# Shaping a minibinder against an archaeal DUF1284 protein

The target is a DUF1284 domain-containing protein from a Candidatus Bathyarchaeota archaeon, and the sequence used may be just one domain of it. The binding site is built mostly from loops, with aromatic side chains among charged ones.

Target sequence: MATLKLTNARRARLKAEVSSLRLRGHHLICLNFLKEAFGPRFTELLEDMRKRALSGEEIEVIEGPDEICYACPFFRAGRCLYEEEVADMDRSALEILGLRVGDKVLMEHVRAVLRQKPEELRDFCSDCEFLSTCQPEVEKFLGT

Starting binder, 66 residues: MSRRKLRFFRLFQRVLDEREENGDPDPELIEWFVNFFKNQLSPEEFEQMEEEGLVSPEFLELFRRL

In silico complex, binder last:
Amino acid sequence: MATLKLTNARRARLKAEVSSLRLRGHHLICLNFLKEAFGPRFTELLEDMRKRALSGEEIEVIEGPDEICYACPFFRAGRCLYEEEVADMDRSALEILGLRVGDKVLMEHVRAVLRQKPEELRDFCSDCEFLSTCQPEVEKFLGT
Amino acid sequence: MSRRKLRFFRLFQRVLDEREENGDPDPELIEWFVNFFKNQLSPEEFEQMEEEGLVSPEFLELFRRL
């Protein structure tokens, strides 16, 4: 069977055209602030995805698990053991951001909205198990 | 302790308790969780959880070692 061959430039262009971030609601917010979790491998994933988002890659808002979820230690047997809580967080995040599942957005837009809603951002994070990790980043982001 | 943190803690213990069926978790992940909860729980909160039977013997052994 002959293999389809692409030049490096053509391959890079095709990859860019079909590559997009797909994130559930609360990850649109939390990816900005959660610097580490669950050890070095998961932390590296967060760093890589945050870098892609901040570089201007388009994000599709999805329902259900995303690439971050698939790497999470609580993603077992095709579902998140913590789904009840994270689905509520998704709903809250999308309400704050004025977004819906299926929307396409840039992280720059998400960040601009959050800067205009500091109390909503703080309230979103206030009961989170990762508050001690994220709160310094949230306050730095808000300029406080 | 908030309901989210308690549920998060119990889910981790479930992962530990099921390791004979599902294989051992990554040692680095176990260490991360133990340290995370040491930083999140006051001695009083941990004692209360232990009295209520919410801390597995396996987690307690790990907690003391790490």

All structures and binding changes here are computed by a model, not measured in the lab. Every substitution is in the binder. Each variant is made from and compared with the working design, the best so far.

## The second helix

Gln40→Glu leaves computed binding about level. Either side chain hydrogen-bonds to target Ser132, which may explain the tolerance. The working design keeps Gln40.

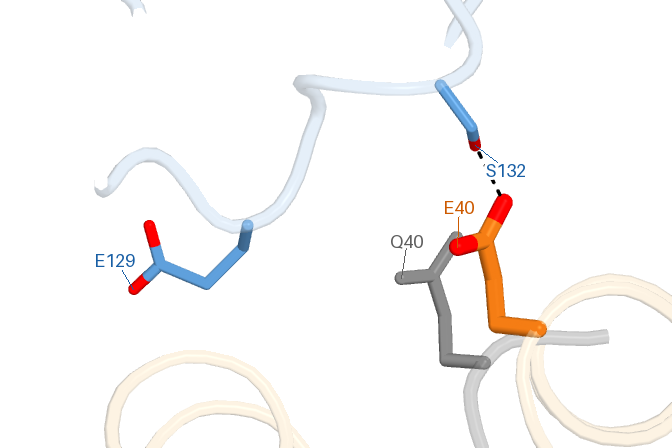
Gln40→Glu near target Glu129 and Ser132, with the old side chain gray, the new one orange and target residues blue. In every panel, a dashed line is a polar contact in that particular model; some don't hold up in repeat predictions, and the text doesn't count them.

Trp32→Tyr is predicted to impair binding and is dropped. The tryptophan hydrogen-bonds to target Glu36 and rests against target Ala37, Phe38, Gly39 and Phe130. A smaller ring may cover that surface less well, but the model cannot place this variant reliably.

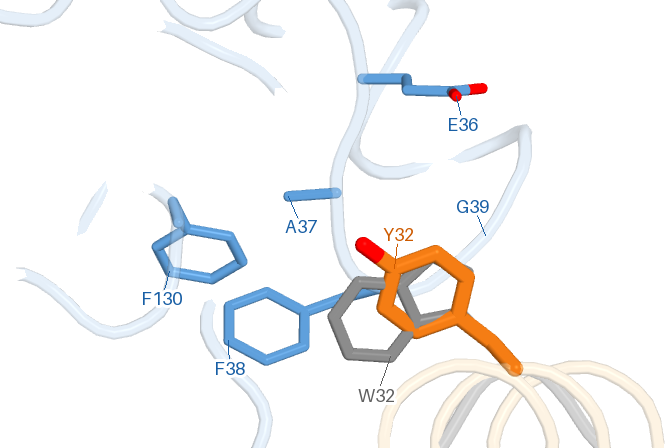
Trp32→Tyr beside target Glu36, Ala37, Phe38, Gly39 and Phe130.

## Across both helices and their connecting loop

Arg4→Val, Phe8→Leu, Phe12→Met and Phe36→Met together come out behind in the prediction. In the working design, Arg4 hydrogen-bonds to the backbone of target Tyr82, Phe8 nestles among target Phe38, Phe74, Tyr82 and Phe130, and Phe36 also meets that last ring. Phe12 only grazes the target. Losing aromatic packing is a plausible cost, though the variant's pose is uncertain and no single change can be blamed.

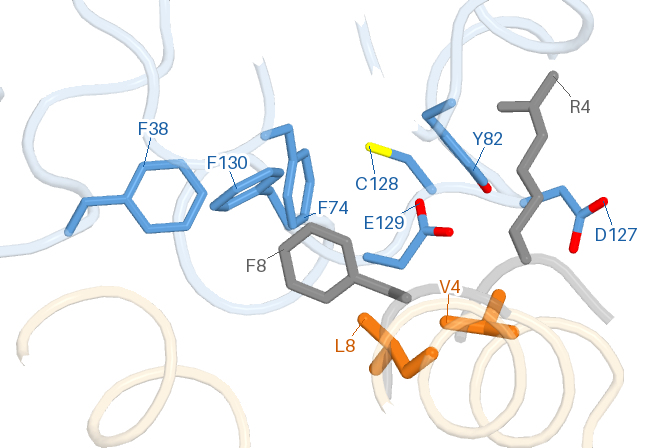
Arg4→Val and Phe8→Leu, with target residues including Phe74, Tyr82 and Phe130.

Computed binding goes down sharply with Leu11→Ile, Phe12→Arg, Asp26→Ala and Gln40→Leu. These changes reshape the side chain lying on target Phe74, Leu81 and Tyr82, put a charge beside it, and remove the groups that pair with target Arg41 and Ser132. Any could matter, and no dependable pose emerges. Neither set is kept.

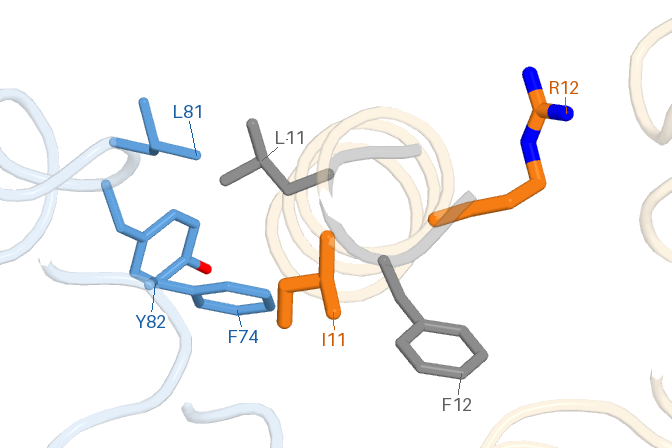
Leu11→Ile and Phe12→Arg near target Phe74, Leu81 and Tyr82, with the variant laid onto the earlier design's pose.

The combination of Pro25→Ala, Leu29→Gln, Trp32→Tyr and Gln40→Glu is predicted to improve binding, and all four enter the working design. Position 25 has no stable target contact either way. Gln29 keeps the leucine's contact with target Pro73 but leaves target Phe38, Tyr32 covers only target Ala37 and Phe38, and Glu40 still bonds to target Ser132. Elsewhere, binder Val15 reaches target Pro73 and binder Glu18 forms a salt bridge with target Arg76, suggesting a shift in how the binder sits. Tyr32 alone was computed to be unfavorable, so its effect appears to depend on its companions.

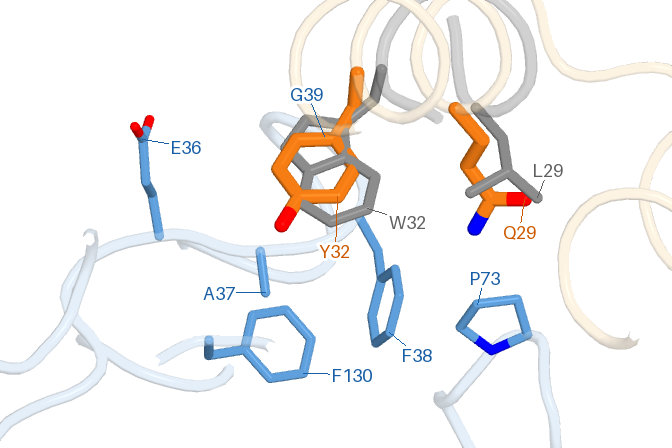
Trp32→Tyr and Leu29→Gln, with target residues including Ala37, Phe38 and Pro73.

Glu28→Gly with Leu62→Ala is computed to be unfavorable and is discarded. Glu28 leans on target Pro40, which glycine hardly reaches, while position 62 makes no lasting target contact. Glycine tends to loosen helices and alanine fills less space than leucine, so the cost may also lie in the binder's own fold.

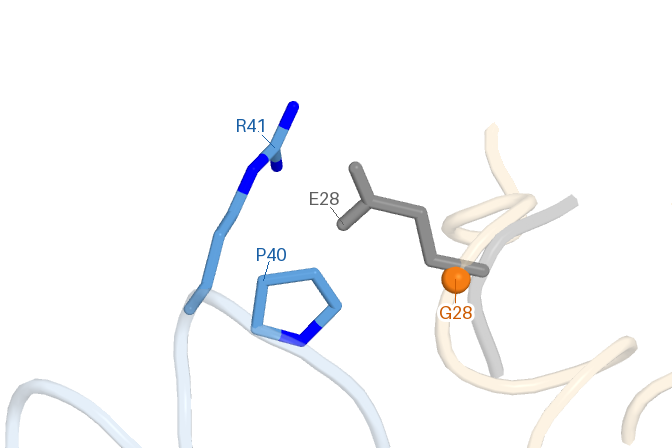
Glu28→Gly beside target Pro40 and Arg41.

## The first helix and the loop beyond it

Phe12→Tyr is predicted to be damaging, so Phe12 stays. In the current pose, the phenylalanine touches target Phe38, Pro73 and Phe74, whereas tyrosine retains only Phe74. Binder Arg4 and Arg7 also lose hydrogen bonds to the target backbone. The added hydroxyl probably fits poorly against this nonpolar patch.

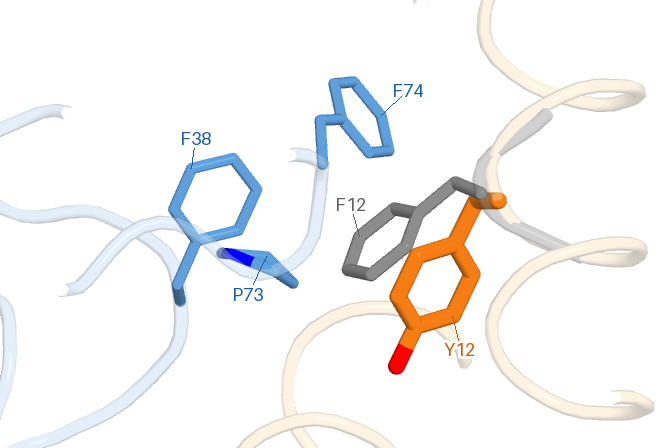
Phe12→Tyr near target Phe38, Pro73 and Phe74.

With Arg19→Met and Asp26→Glu, computed binding goes up, and both are carried forward. Arg19 sat close to another positive charge, target Arg76; methionine removes that likely repulsion and settles against target Pro73. Asp26 no longer held target Arg41 steadily, and the longer glutamate restores the salt bridge. Either change could account for the gain, which comes despite some lost contacts at binder Arg4 and Arg7.

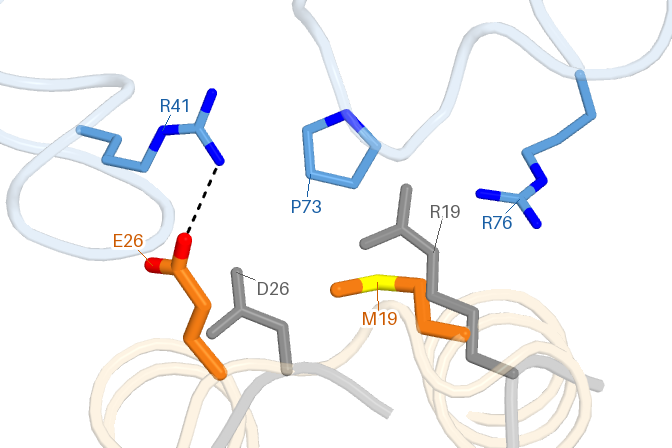
Arg19→Met and Asp26→Glu with target Arg41, Pro73 and Arg76.

Arg7→Lys with Val15→Met comes out far behind in the prediction and is set aside. Lysine keeps the salt bridge to target Glu85 and adds one to target Glu84, while methionine touches target Pro73 and Phe74 as valine did. Binder Arg14 slips off target Leu81, perhaps through crowding, but the contacts do not explain so large a drop.

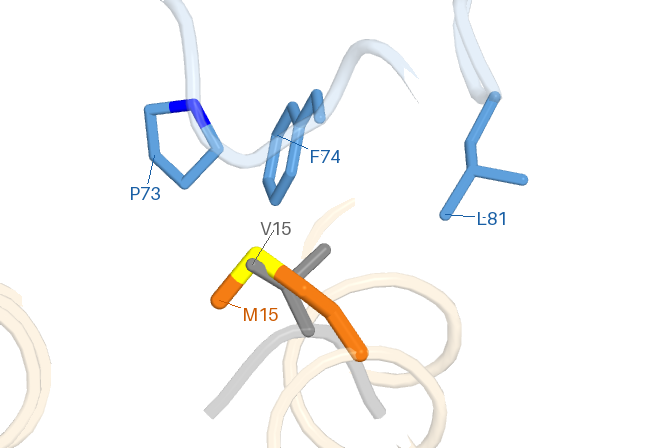
Val15→Met near target Pro73, Phe74 and Leu81.

Together, Arg4→Ile, Arg7→Met, Phe12→Gln and Glu28→Gln are predicted to impair binding severely, and none is adopted. The arginines had formed salt bridges with target Glu129 and Glu85, respectively, which neutral side chains cannot do. Phe12 had rested on target Phe74, and Glu28 on target Pro40. Lost charge pairing and packing may both contribute, but the variant's placement is too uncertain to tell.

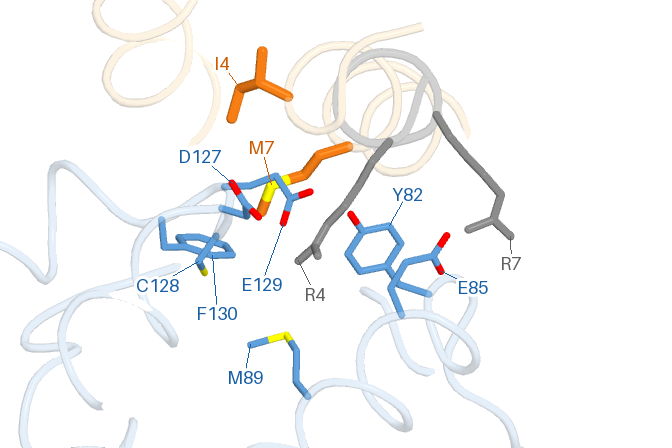
Arg4→Ile and Arg7→Met near target Tyr82, Glu85 and Glu129, with the variant superposed on the earlier design's pose.

Asp24→Glu is predicted to be advantageous and joins the working design. The aspartate has no consistent partner on the target, whereas glutamate forms a salt bridge with target Arg76. The charge is the same, so the benefit likely comes from the reach of one extra methylene group.

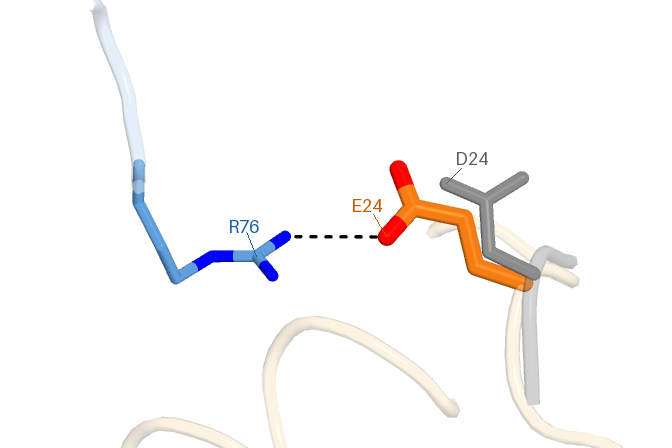
Asp24→Glu beside target Arg76.

## The aromatic surface and its charged rim

Computed binding goes down with Lys5→Met, so Lys5 remains. The lysine only brushes target Glu129. Methionine packs against it, but binder Met19 loses target Pro73. A positive charge may suit this acidic neighborhood even without a close contact.

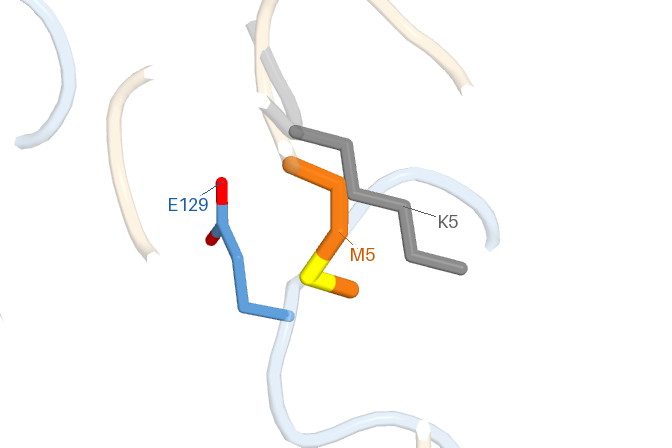
Lys5→Met beside target Glu129.

Arg7→Asn, Arg14→Trp, Glu24→Asp and Phe36→Val are computed to be strongly unfavorable as a set and are not retained. Positions 7 and 24 lose their salt bridges to target Glu85 and Arg76. Trp14 still touches target Leu81 and Val36 still touches target Phe130, but binder Leu11 comes away from that leucine. New contacts around target Phe38 apparently do not compensate. The return to Asp24 probably contributes, given the earlier comparison at that position.

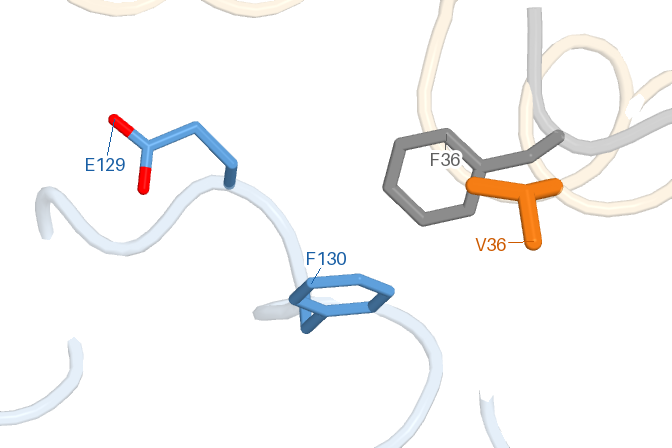
Phe36→Val near target Glu129 and Phe130.

Leu11→Arg is predicted to be highly damaging and is rejected. Leucine fits against target Phe74, Leu81 and Tyr82. Arginine keeps only the tyrosine contact and forms a salt bridge with target Glu85, seemingly a poor exchange for snug hydrophobic packing.

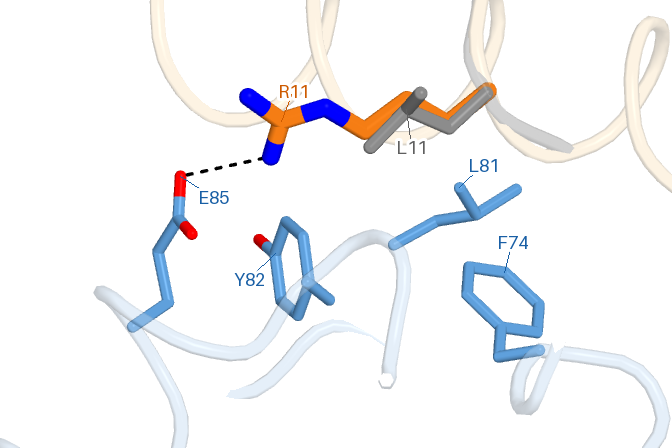
Leu11→Arg with target Phe74, Leu81, Tyr82 and Glu85.

For Lys5→Phe, Phe8→Tyr, Glu24→Leu and Glu26→Asp, computed binding falls steeply, and the working design stands. Phe5 packs against target Glu129, Tyr8 keeps the phenylalanine's neighbors, and Asp26 still pairs with target Arg41. Leu24, however, cannot pair with target Arg76, and binder Arg14, Val15 and Met19 lose packing on target Leu81 or Pro73. The missing charges at positions 5 and 24 fit earlier results, though the individual effects cannot be separated.

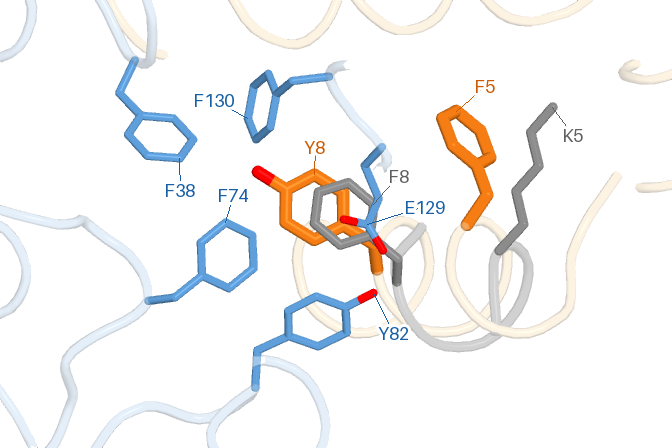
Phe8→Tyr and Lys5→Phe, with target residues including Phe74, Tyr82, Glu129 and Phe130.

Leu11→Phe comes out behind in the prediction, so Leu11 stays. The ring meets the same target residues, Phe74, Leu81 and Tyr82. Binder Arg7 gains a salt bridge to target Glu84, but Met19 parts from target Pro73. The extra bulk may nudge the helix, suggesting that shape matters here as well as hydrophobicity.

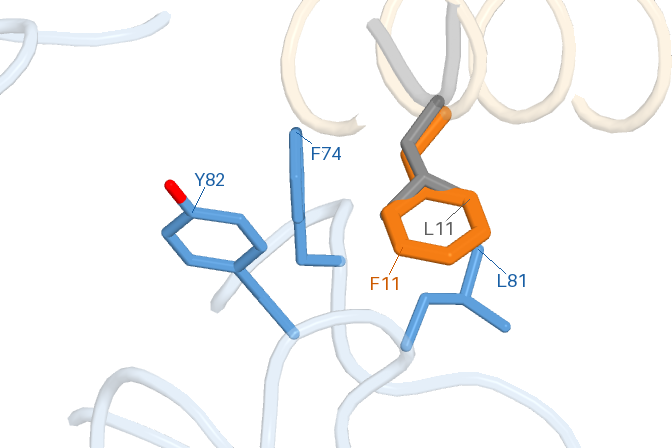
Leu11→Phe against target Phe74, Leu81 and Tyr82.

## What this target wants

The best design carries Arg19→Met, Asp24→Glu, Pro25→Ala, Asp26→Glu, Leu29→Gln, Trp32→Tyr and Gln40→Glu. Its predicted binding is far better than the starting binder's, and its interface is modelled with confidence.

Final sequence: MSRRKLRFFRLFQRVLDEMEENGEAEPEQIEYFVNFFKNELSPEEFEQMEEEGLVSPEFLELFRRL

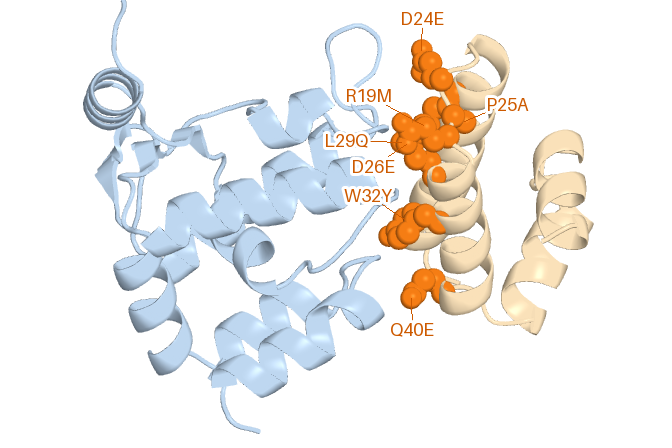
The whole final complex, with the target pale blue, the binder pale orange and side chains that differ from the start as orange spheres.

The predictions favor a closely fitted nonpolar face on the first helix. Binder Phe8, Leu11, Phe12, Val15 and Met19 cover target Pro73, Phe74, Leu81, Tyr82 and Phe130, with the most direct evidence for leucine at 11 and phenylalanine at 12. On the second helix, aromatic residues at 32, 33 and 36 meet target Phe38 and Phe130, Glu28 rests on target Pro40, and either glutamine or glutamate at 40 serves target Ser132.

Around that core, the predictions favor complementary charges with enough reach. Binder Arg4, Lys5 and Arg7 face target Glu129 and Glu85, binder Glu18 and Glu24 pair with target Arg76, and binder Glu26 pairs with target Arg41. Of these, only Lys5 and Glu24 are supported by single substitutions.

The changes to avoid, by these predictions, are charge or aromatic bulk at 11, a hydroxyl on the ring at 12, replacing Lys5 with a nonpolar residue, shortening Glu24, and introducing Tyr32 on its own.